# A nanobody against a putative pre-16S rRNA nuclease

Our target is a bacterial putative pre-16S rRNA nuclease, with this sequence: MRKLALDVGDVRIGIATSDIMGIIASGYETYVRKGGAADYEYIAAFVKAHDVDEVVVGLPVNMDGTEGARAELTRAFAEELKPYLGDVPVRFQDERLTTVQAERMLIQGGVRREKRKKVIDKVAATLILQAFLDSRR

Our starting nanobody, numbered sequentially along the chain, is: QVQLVESGGGLVQPGGSLRLSCAASGSDLIRYTSGWYRQAPGEQRESVASMYSGGSTRYADSVKGRFTISRDNAKNTVALQMNSLKPEDTAVYYCHALRFLPPGYYEYWGQGTQVTVSS

The two are predicted to dock like this:
């Protein structure tokens, strides 16, 4: 069944989905947050509609390994989401390595610094998902 | 707008216990992720325990089984019961409250209370 990744921001949540075999990140959507229960209900409906059996949330750990407000907000989001998902597990993916890898590839491709940031911001959920899938084989 | 005031710190021998309390004013803690961080001299501030709005908790691995976080909604307090204290628990402990409100968030810290564990 499909895997799903979330990039949780203050304004938007990036949503990436895998293929049915759970090998490659292939779909992407953005949800504009309403706050409160509406956010969790939207994600739960998306999980059900796409036959998702595992949710991965990107965890924005500081480069030094510490967790600040961003990480705690993400963990709070995940805790509130879990009751809406029933038996579907929620896991975390450390974002440090996915961002570094994507940056390196864009530098090798000659992409300018400002453009690199914009590209990474737009595809963050996809990067999170693919890193998770690759770590599982 | 939210004020957080810690109490209950002090000096204790290894194996002893302390209870920290954090009183909040200006808003209800139940709507926040609240909890405790600590910072030892020369080290970075680290999360110790968190209480999420819905009542679930999370603990740092170094304190699991020894520390218990609790929230009293009527008194608007969050507390940390610290048992089996070790010298490595010596730090300033900070009360922390965090609430997502789109398009951003609110974050508040207490002034800190010293915990010293020495033999």
């Amino acid at each position: 069944m499909r895997k799903l990744a979330l990039d949780v921001g203050d304004v938007r949540i990036g949503i990436a989905t895998s293929d049915i075999m759970g090998i490659i990140a292939s779909g992407y959507e953005t949800y504009v947050r309403k706050g409160g229960a509406a956010d969790y209900e939207y994600i739960a409906a998306f999980v059900k509609a796409h036959d998702v059996d595992e949710v991965v949330v990107g965890l924005p750990v500081n480069m030094d390994g510490t967790e600040g407000a961003r990480a705690e907000l993400t963990r709070a989001f995940a805790e509130e989401l879990k009751p809406y998902l029933g038996d579907v597990p929620v896991r975390f993916q450390d974002e440090r390595l996915t961002t570094v890898q994507a940056e390196r590839m864009l530098i090798q491709g000659g992409v300018r610094r400002e453009k690199r940031k914009k590209v990474i911001d737009k595809v963050a959920a996809t990067l999170i998902l693919q890193a998770f899938l690759d770590s599982r084989r | 707008q939210v004020q957080l005031v810690e109490s209950g710190g002090g000096l204790v021998q290894p194996g002893g216990s302390l209870r920290l309390s954090c009183a909040a004013s200006g808003s209800d803690l139940i709507r926040y992720t609240s909890g405790w961080y600590r910072q030892a001299p020369g080290e970075q501030r680290e999360s110790v325990a968190s209480m999420y709005s819905g009542g679930s908790t999370r603990y740092a691995d170094s304190v699991k089984g020894r520390f218990t976080i609790s929230r009293d909604n009527a008194k608007n307090t969050v507390a940390l019961q610290m048992n089996s204290l070790k010298p490595e628990d010596t730090a300033v402990y900070y009360c922390h409250a965090l609430r997502f409100l789109p398009p951003g968030y609110y974050e508040y810290w207490g002034q800190g209370t010293q915990v010293t564990v020495s033999s």

Every structure and every effect we discuss comes from computation, and none from an experiment.

Mutant 1. We begin with S53P, made on the starting design, which serves as our template, meaning the best design so far. The nanobody's S53 sits in CDR2 and only grazes the target's E80. If we make this mutation, binding is probably severely compromised. The model no longer places the nanobody with confidence. Since the serine makes so little contact, a plausible cause is proline's rigid backbone distorting the loop.

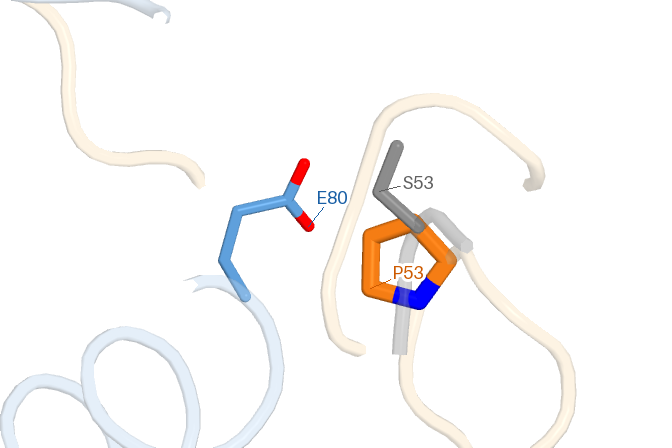
S53P beside the target's E80, with the old side chain in gray, the new one in orange and target residues in blue. The close-ups each come from a single predicted structure, whose polar contacts are dashed; the text goes by what most predictions agree on, which may be fewer bonds.

Mutant 2. Next is R58K/L98R. In CDR2, R58 forms a salt bridge with the target's E72 and lies against its R75, despite their like charges. In CDR3, L98 rests on the target's A69, E72 and L73. Set against the template, the predicted affinity comes out far behind. No dependable pose emerges. Lysine may be a poor stand-in for arginine, or a charge may be unwelcome against A69 and L73; this pair cannot tell us which.

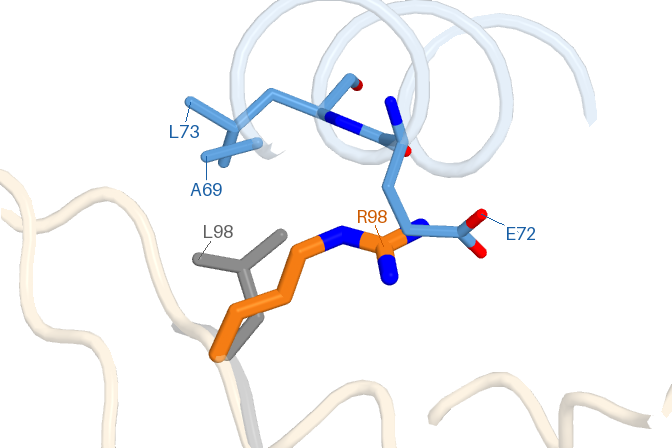
L98R laid onto the template's pose, with the target's A69, E72 and L73.

Mutant 3. Now take S50G, which removes a CDR2 side chain that hydrogen-bonds to the target's E72. Its effect on binding: probably a large impairment. The arrangement of the complex becomes uncertain. Glycine has no hydroxyl to offer the carboxylate, which suggests that this small polar contact matters, although added backbone flexibility could also contribute.

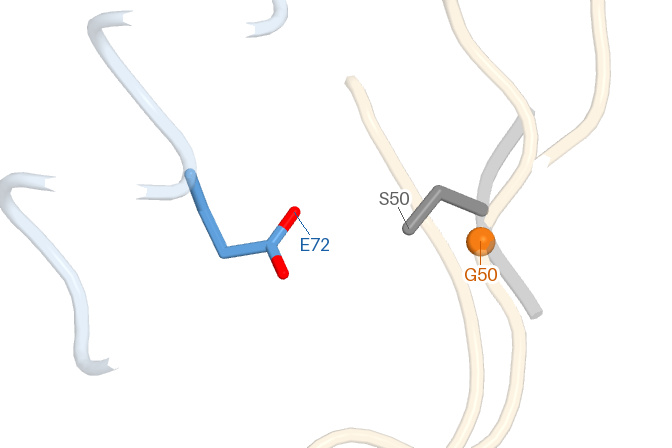
S50G with the target's E72.

Mutant 4. Here we have R58Y/E107W. R58 supplies the salt bridge to the target's E72, while E107, in CDR3, just brushes the target's A69. Adding these two aromatics should make binding much weaker. The model cannot settle on a binding mode. Tyrosine gives up the charge pairing and tryptophan adds bulk at the edge of the interface, and either could be responsible.

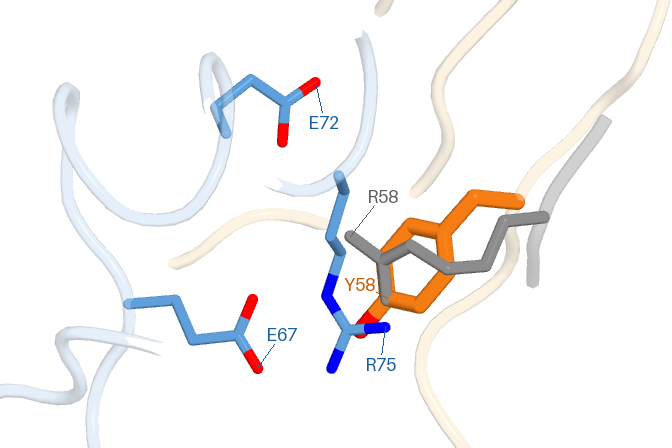
R58Y with the target's E67, E72 and R75.

Mutant 5. R58Q changes that arginine alone, trading the partner of the target's E72 for a neutral amide. The affinity is estimated to be far lower than the template's. We get no trustworthy pose, and this time we can assign the effect to one position. Glutamine can still donate hydrogen bonds, so we infer that the site needs arginine's charge, its reach, or both.

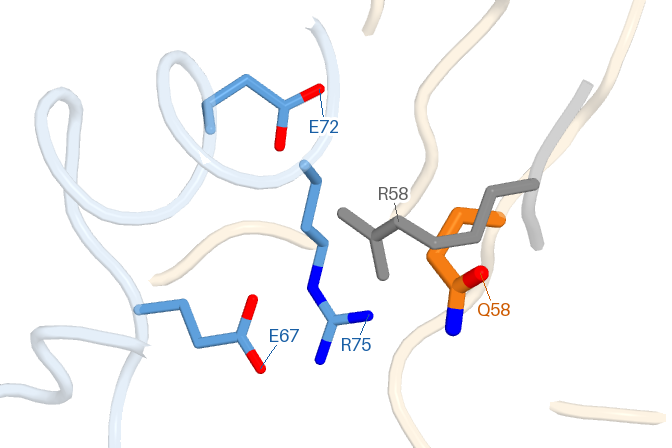
R58Q with the target's E67, E72 and R75.

Mutant 6. We move to CDR1 for T33M, where the threonine leans on the target's E72. With this mutation, the predicted affinity falls. Methionine touches both E72 and A76 of the target. Elsewhere, the nanobody's S53 gains a hydrogen bond to the target's E80 and its R58 a salt bridge to E67, while its L98 loses touch with E72. These contacts do not readily explain the decline, though the longer side chain may shift the fit. Notice that extra contacts need not make a better design.

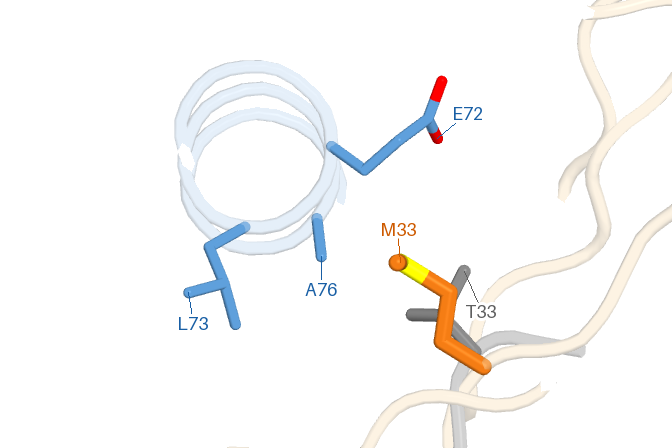
T33M with the target's E72, L73 and A76.

Mutant 7. G104D puts an acid in CDR3, at a glycine that makes only glancing contact with the target's D10. If we make it, binding is probably badly compromised. The nanobody's position becomes unreliable. Two carboxylates close together would repel, and the loop may also need a backbone shape that glycine adopts more easily than other residues.

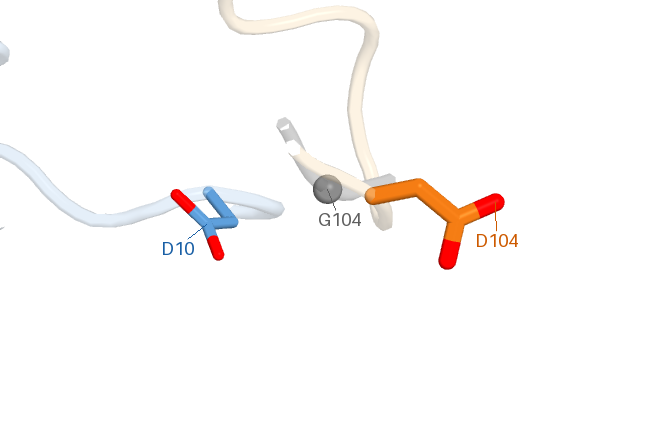
G104D laid onto the template's pose, with the target's D10.

Mutant 8. R58E reverses the charge of the residue that bridges to the target's E72 and lies beside its R75. In the prediction, this mutant's affinity comes out well behind the template's, by a large margin. There is no convincing pose. You might expect glutamate to pair with R75, but it would also face the target's E72 and nearby E67, and those acids appear to dominate.

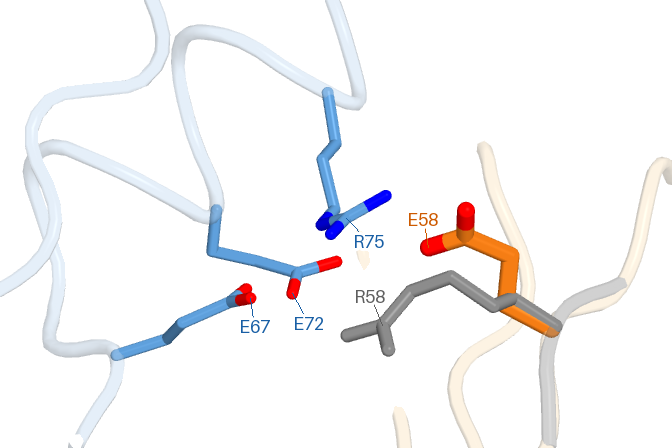
R58E laid onto the template's pose, with the target's E67, E72 and R75.

Mutant 9. S53K returns us to the CDR2 serine that skims the target's E80. Its effect on binding: a probable improvement. The lysine also makes only marginal contact with E80, so direct contacts do not explain the gain. A positive charge near the target's E79 and E80 may help through longer-range attraction, and lysine spares the backbone the constraint that proline imposes. We carry S53K forward as the new template.

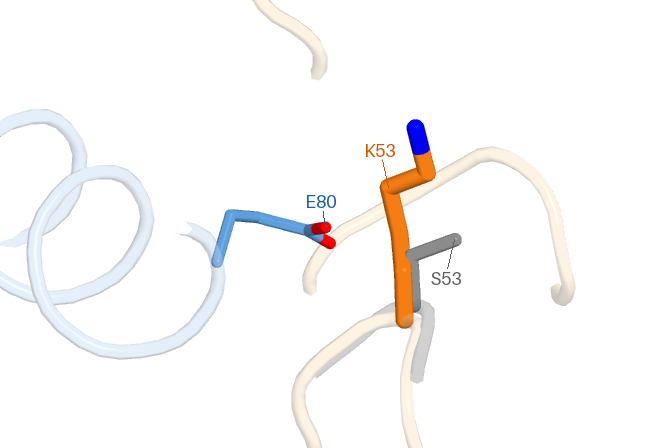
S53K with the target's E80.

Mutant 10. On this template we try S50D, replacing the hydroxyl that hydrogen-bonds to the target's E72. Adding this mutation should make binding far weaker. The model finds no pose it can rely on. Aspartate is normally charged and cannot donate that hydrogen bond, so we have probably exchanged an attraction for a repulsion between two acids.

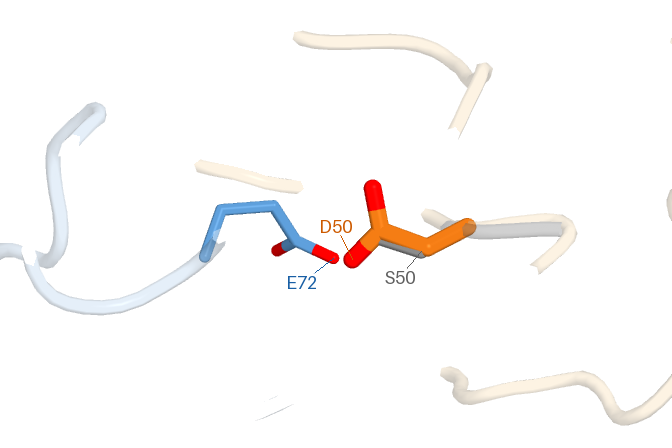
S50D laid onto the template's pose, with the target's E72.

Mutant 11. Y52F/K53H alters two neighbors in CDR2. Y52 hydrogen-bonds to the target's E72 and lies across E72, R75, A76 and E79, while K53 is at the fringe of the target's E80. The affinity is estimated to be much lower than the template's. Phenylalanine keeps the contacts with R75, A76 and E79 but loses E72, and histidine still just grazes E80. The missing hydroxyl is a natural suspect, but histidine also gives up most of lysine's charge, so we cannot divide the blame.

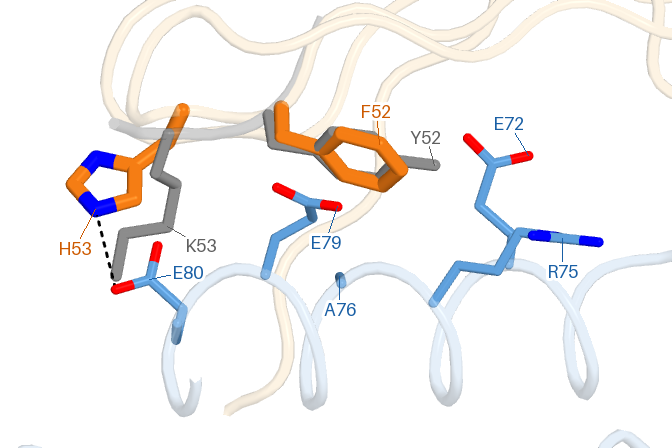
Y52F/K53H with the target's E72, R75, A76, E79 and E80.

Mutant 12. S50P puts a ring in place of the serine that donates a hydrogen bond to the target's E72. With it, the predicted affinity falls steeply. Proline still touches E72, but the hydrogen bond is gone, and the backbone may be strained as well. Glycine, aspartate and proline differ greatly, yet all lack the hydroxyl, which points to that group as the thing this position needs.

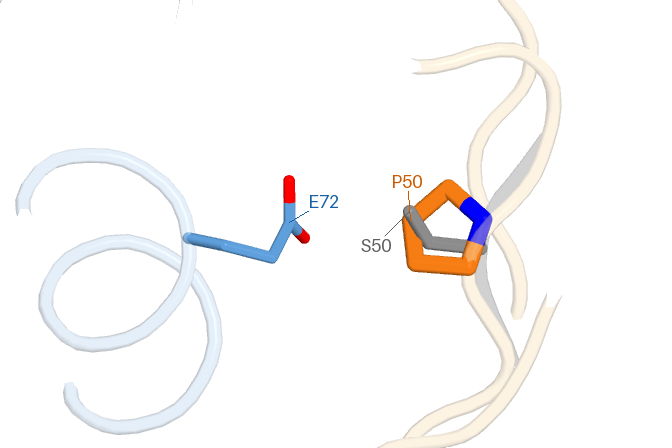
S50P with the target's E72.

Mutant 13. Y52N shrinks the tyrosine that hydrogen-bonds to the target's E72 and covers its R75, A76 and E79. If we make this mutation, binding is probably greatly compromised. The modeled complex is too uncertain for us to read contacts from it. Asparagine is polar, but it is likely too short to reach E72 in the same way, and it offers no broad ring to lay against the helix.

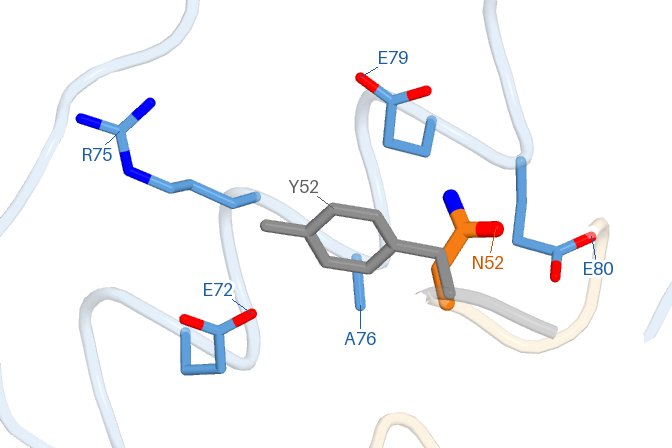
Y52N laid onto the template's pose, with the target's E72, R75, A76, E79 and E80.

Mutant 14. Now consider R58D. In the current template, R58 forms salt bridges with both E67 and E72 of the target and still lies against R75. The computed affinity comes out far behind the template's. No clear binding mode survives. As with glutamate, the likely reason is that we remove the charge pairing and present an acid to two other acids.

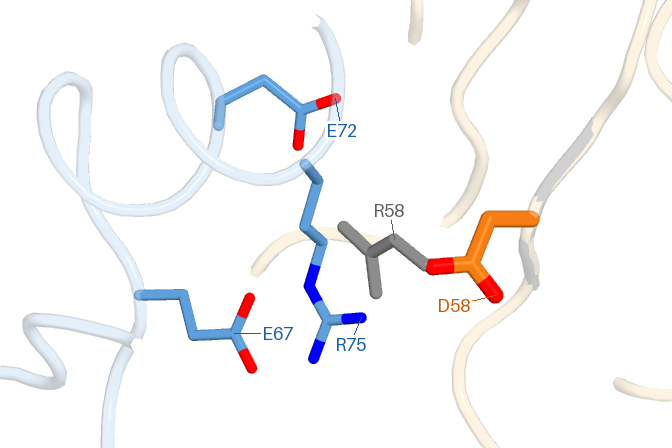
R58D laid onto the template's pose, with the target's E67, E72 and R75.

Mutant 15. Y52L offers an aliphatic side chain where tyrosine spans the target's R75, A76 and E79 and hydrogen-bonds to E72. Its effect on binding: probably a severe impairment. The model cannot seat the nanobody reliably. Hydrophobicity alone seems insufficient, just as polarity alone does with asparagine. Tyrosine probably suits this site because one side chain provides both a flat surface and a well-placed hydroxyl.

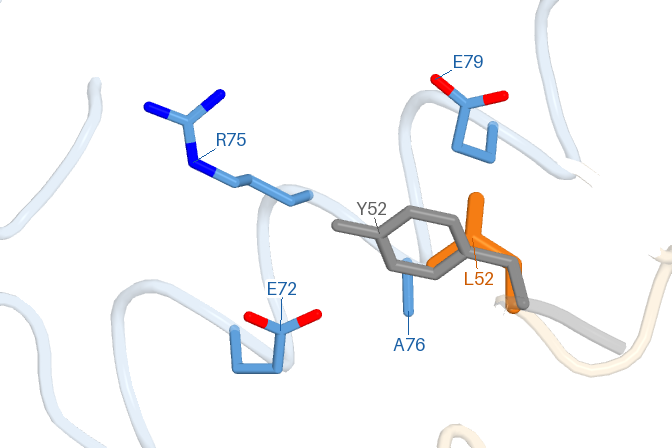
Y52L laid onto the template's pose, with the target's E72, R75, A76 and E79.

Mutant 16. P102R/E107Q makes two changes in CDR3. P102 rests against G35 in a loop of the target, and E107 has only a slight contact with the target's A69. Adding this pair should make binding tighter. Arginine reaches both G35 and G36, while glutamine remains barely within reach of A69. The wider loop contact may help, and both mutations make the nanobody more positive opposite an acid-rich surface. Neither is tested alone, so the credit stays with the pair, which joins S53K in the template.

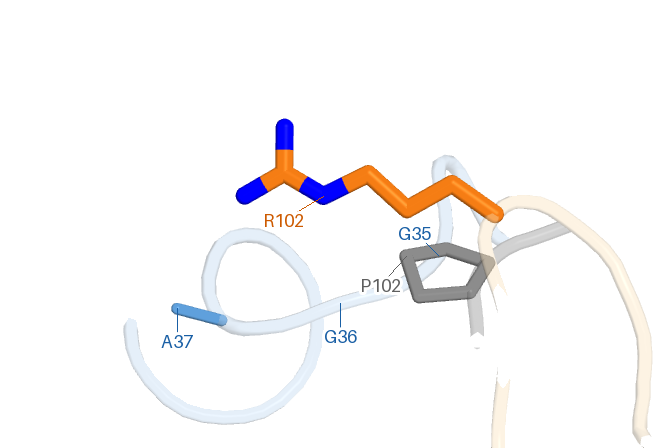
P102R, with the previous nanobody laid onto the new pose, beside the target's G35, G36 and A37.

Mutant 17. R58L/Y105A changes the CDR2 arginine that bridges to the target's E67 and E72, together with a CDR3 tyrosine that lies on the target's L73. The affinity is estimated to be far below the template's. We are left without a credible pose. Leucine cannot form salt bridges, and alanine would leave L73 less covered. The single mutants at position 58 suggest that losing arginine could be enough, so we learn little about Y105 itself.

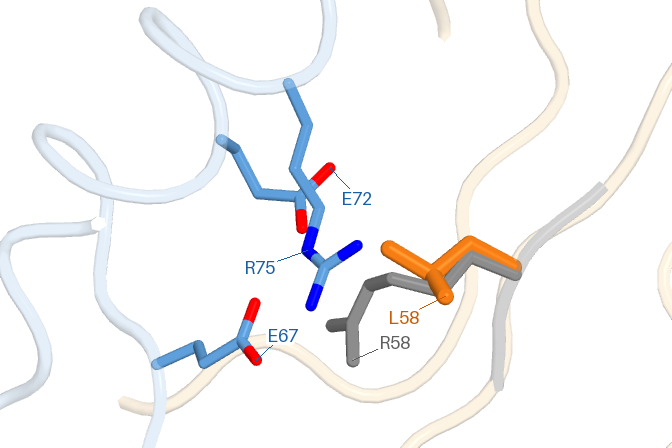
R58L laid onto the template's pose, with the target's E67, E72 and R75.

Our best design overall is therefore mutant 16, carrying S53K/P102R/E107Q. It is predicted to bind far better than the starting nanobody, and its interface is modeled with confidence. Its sequence is: QVQLVESGGGLVQPGGSLRLSCAASGSDLIRYTSGWYRQAPGEQRESVASMYKGGSTRYADSVKGRFTISRDNAKNTVALQMNSLKPEDTAVYYCHALRFLRPGYYQYWGQGTQVTVSS

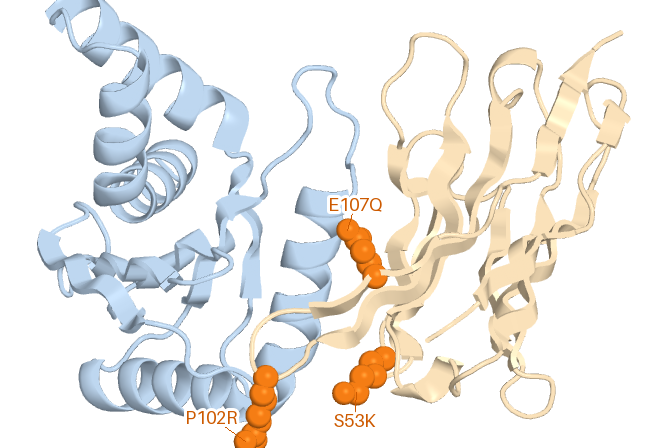
The whole final complex, with the target in pale blue, the nanobody in pale orange and the side chains that differ from the start as orange spheres.

So what does this target want from a binder? The predictions favor an interface centered on the target's helix from A69 to E80, and especially on E72. Three CDR2 side chains converge on that glutamate: a small hydroxyl at S50, an aromatic ring with a hydroxyl at Y52, and a long cation at R58, which also pairs with the target's E67. Every mutant that changes one of these fares far worse.

Around that core, the final model has the nanobody's S56 hydrogen-bonding to the target's E79 and its T33 touching A76, a position where compact threonine is preferred to methionine. The hydrophobic CDR3 residues L98, F100 and Y105 gather on the target's L73, and framework residues meet the target's N62 to A69 stretch, though we have not tested these contacts individually.

The predicted gains come at the margins, from lysine at nanobody position 53 and from arginine at 102 together with glutamine at 107, all of which move the charge in the positive direction. The predictions argue against acids at 50, 58 and 104, prolines at 50 and 53, and any trade that sacrifices a hydrogen bond or salt bridge to the target's E72.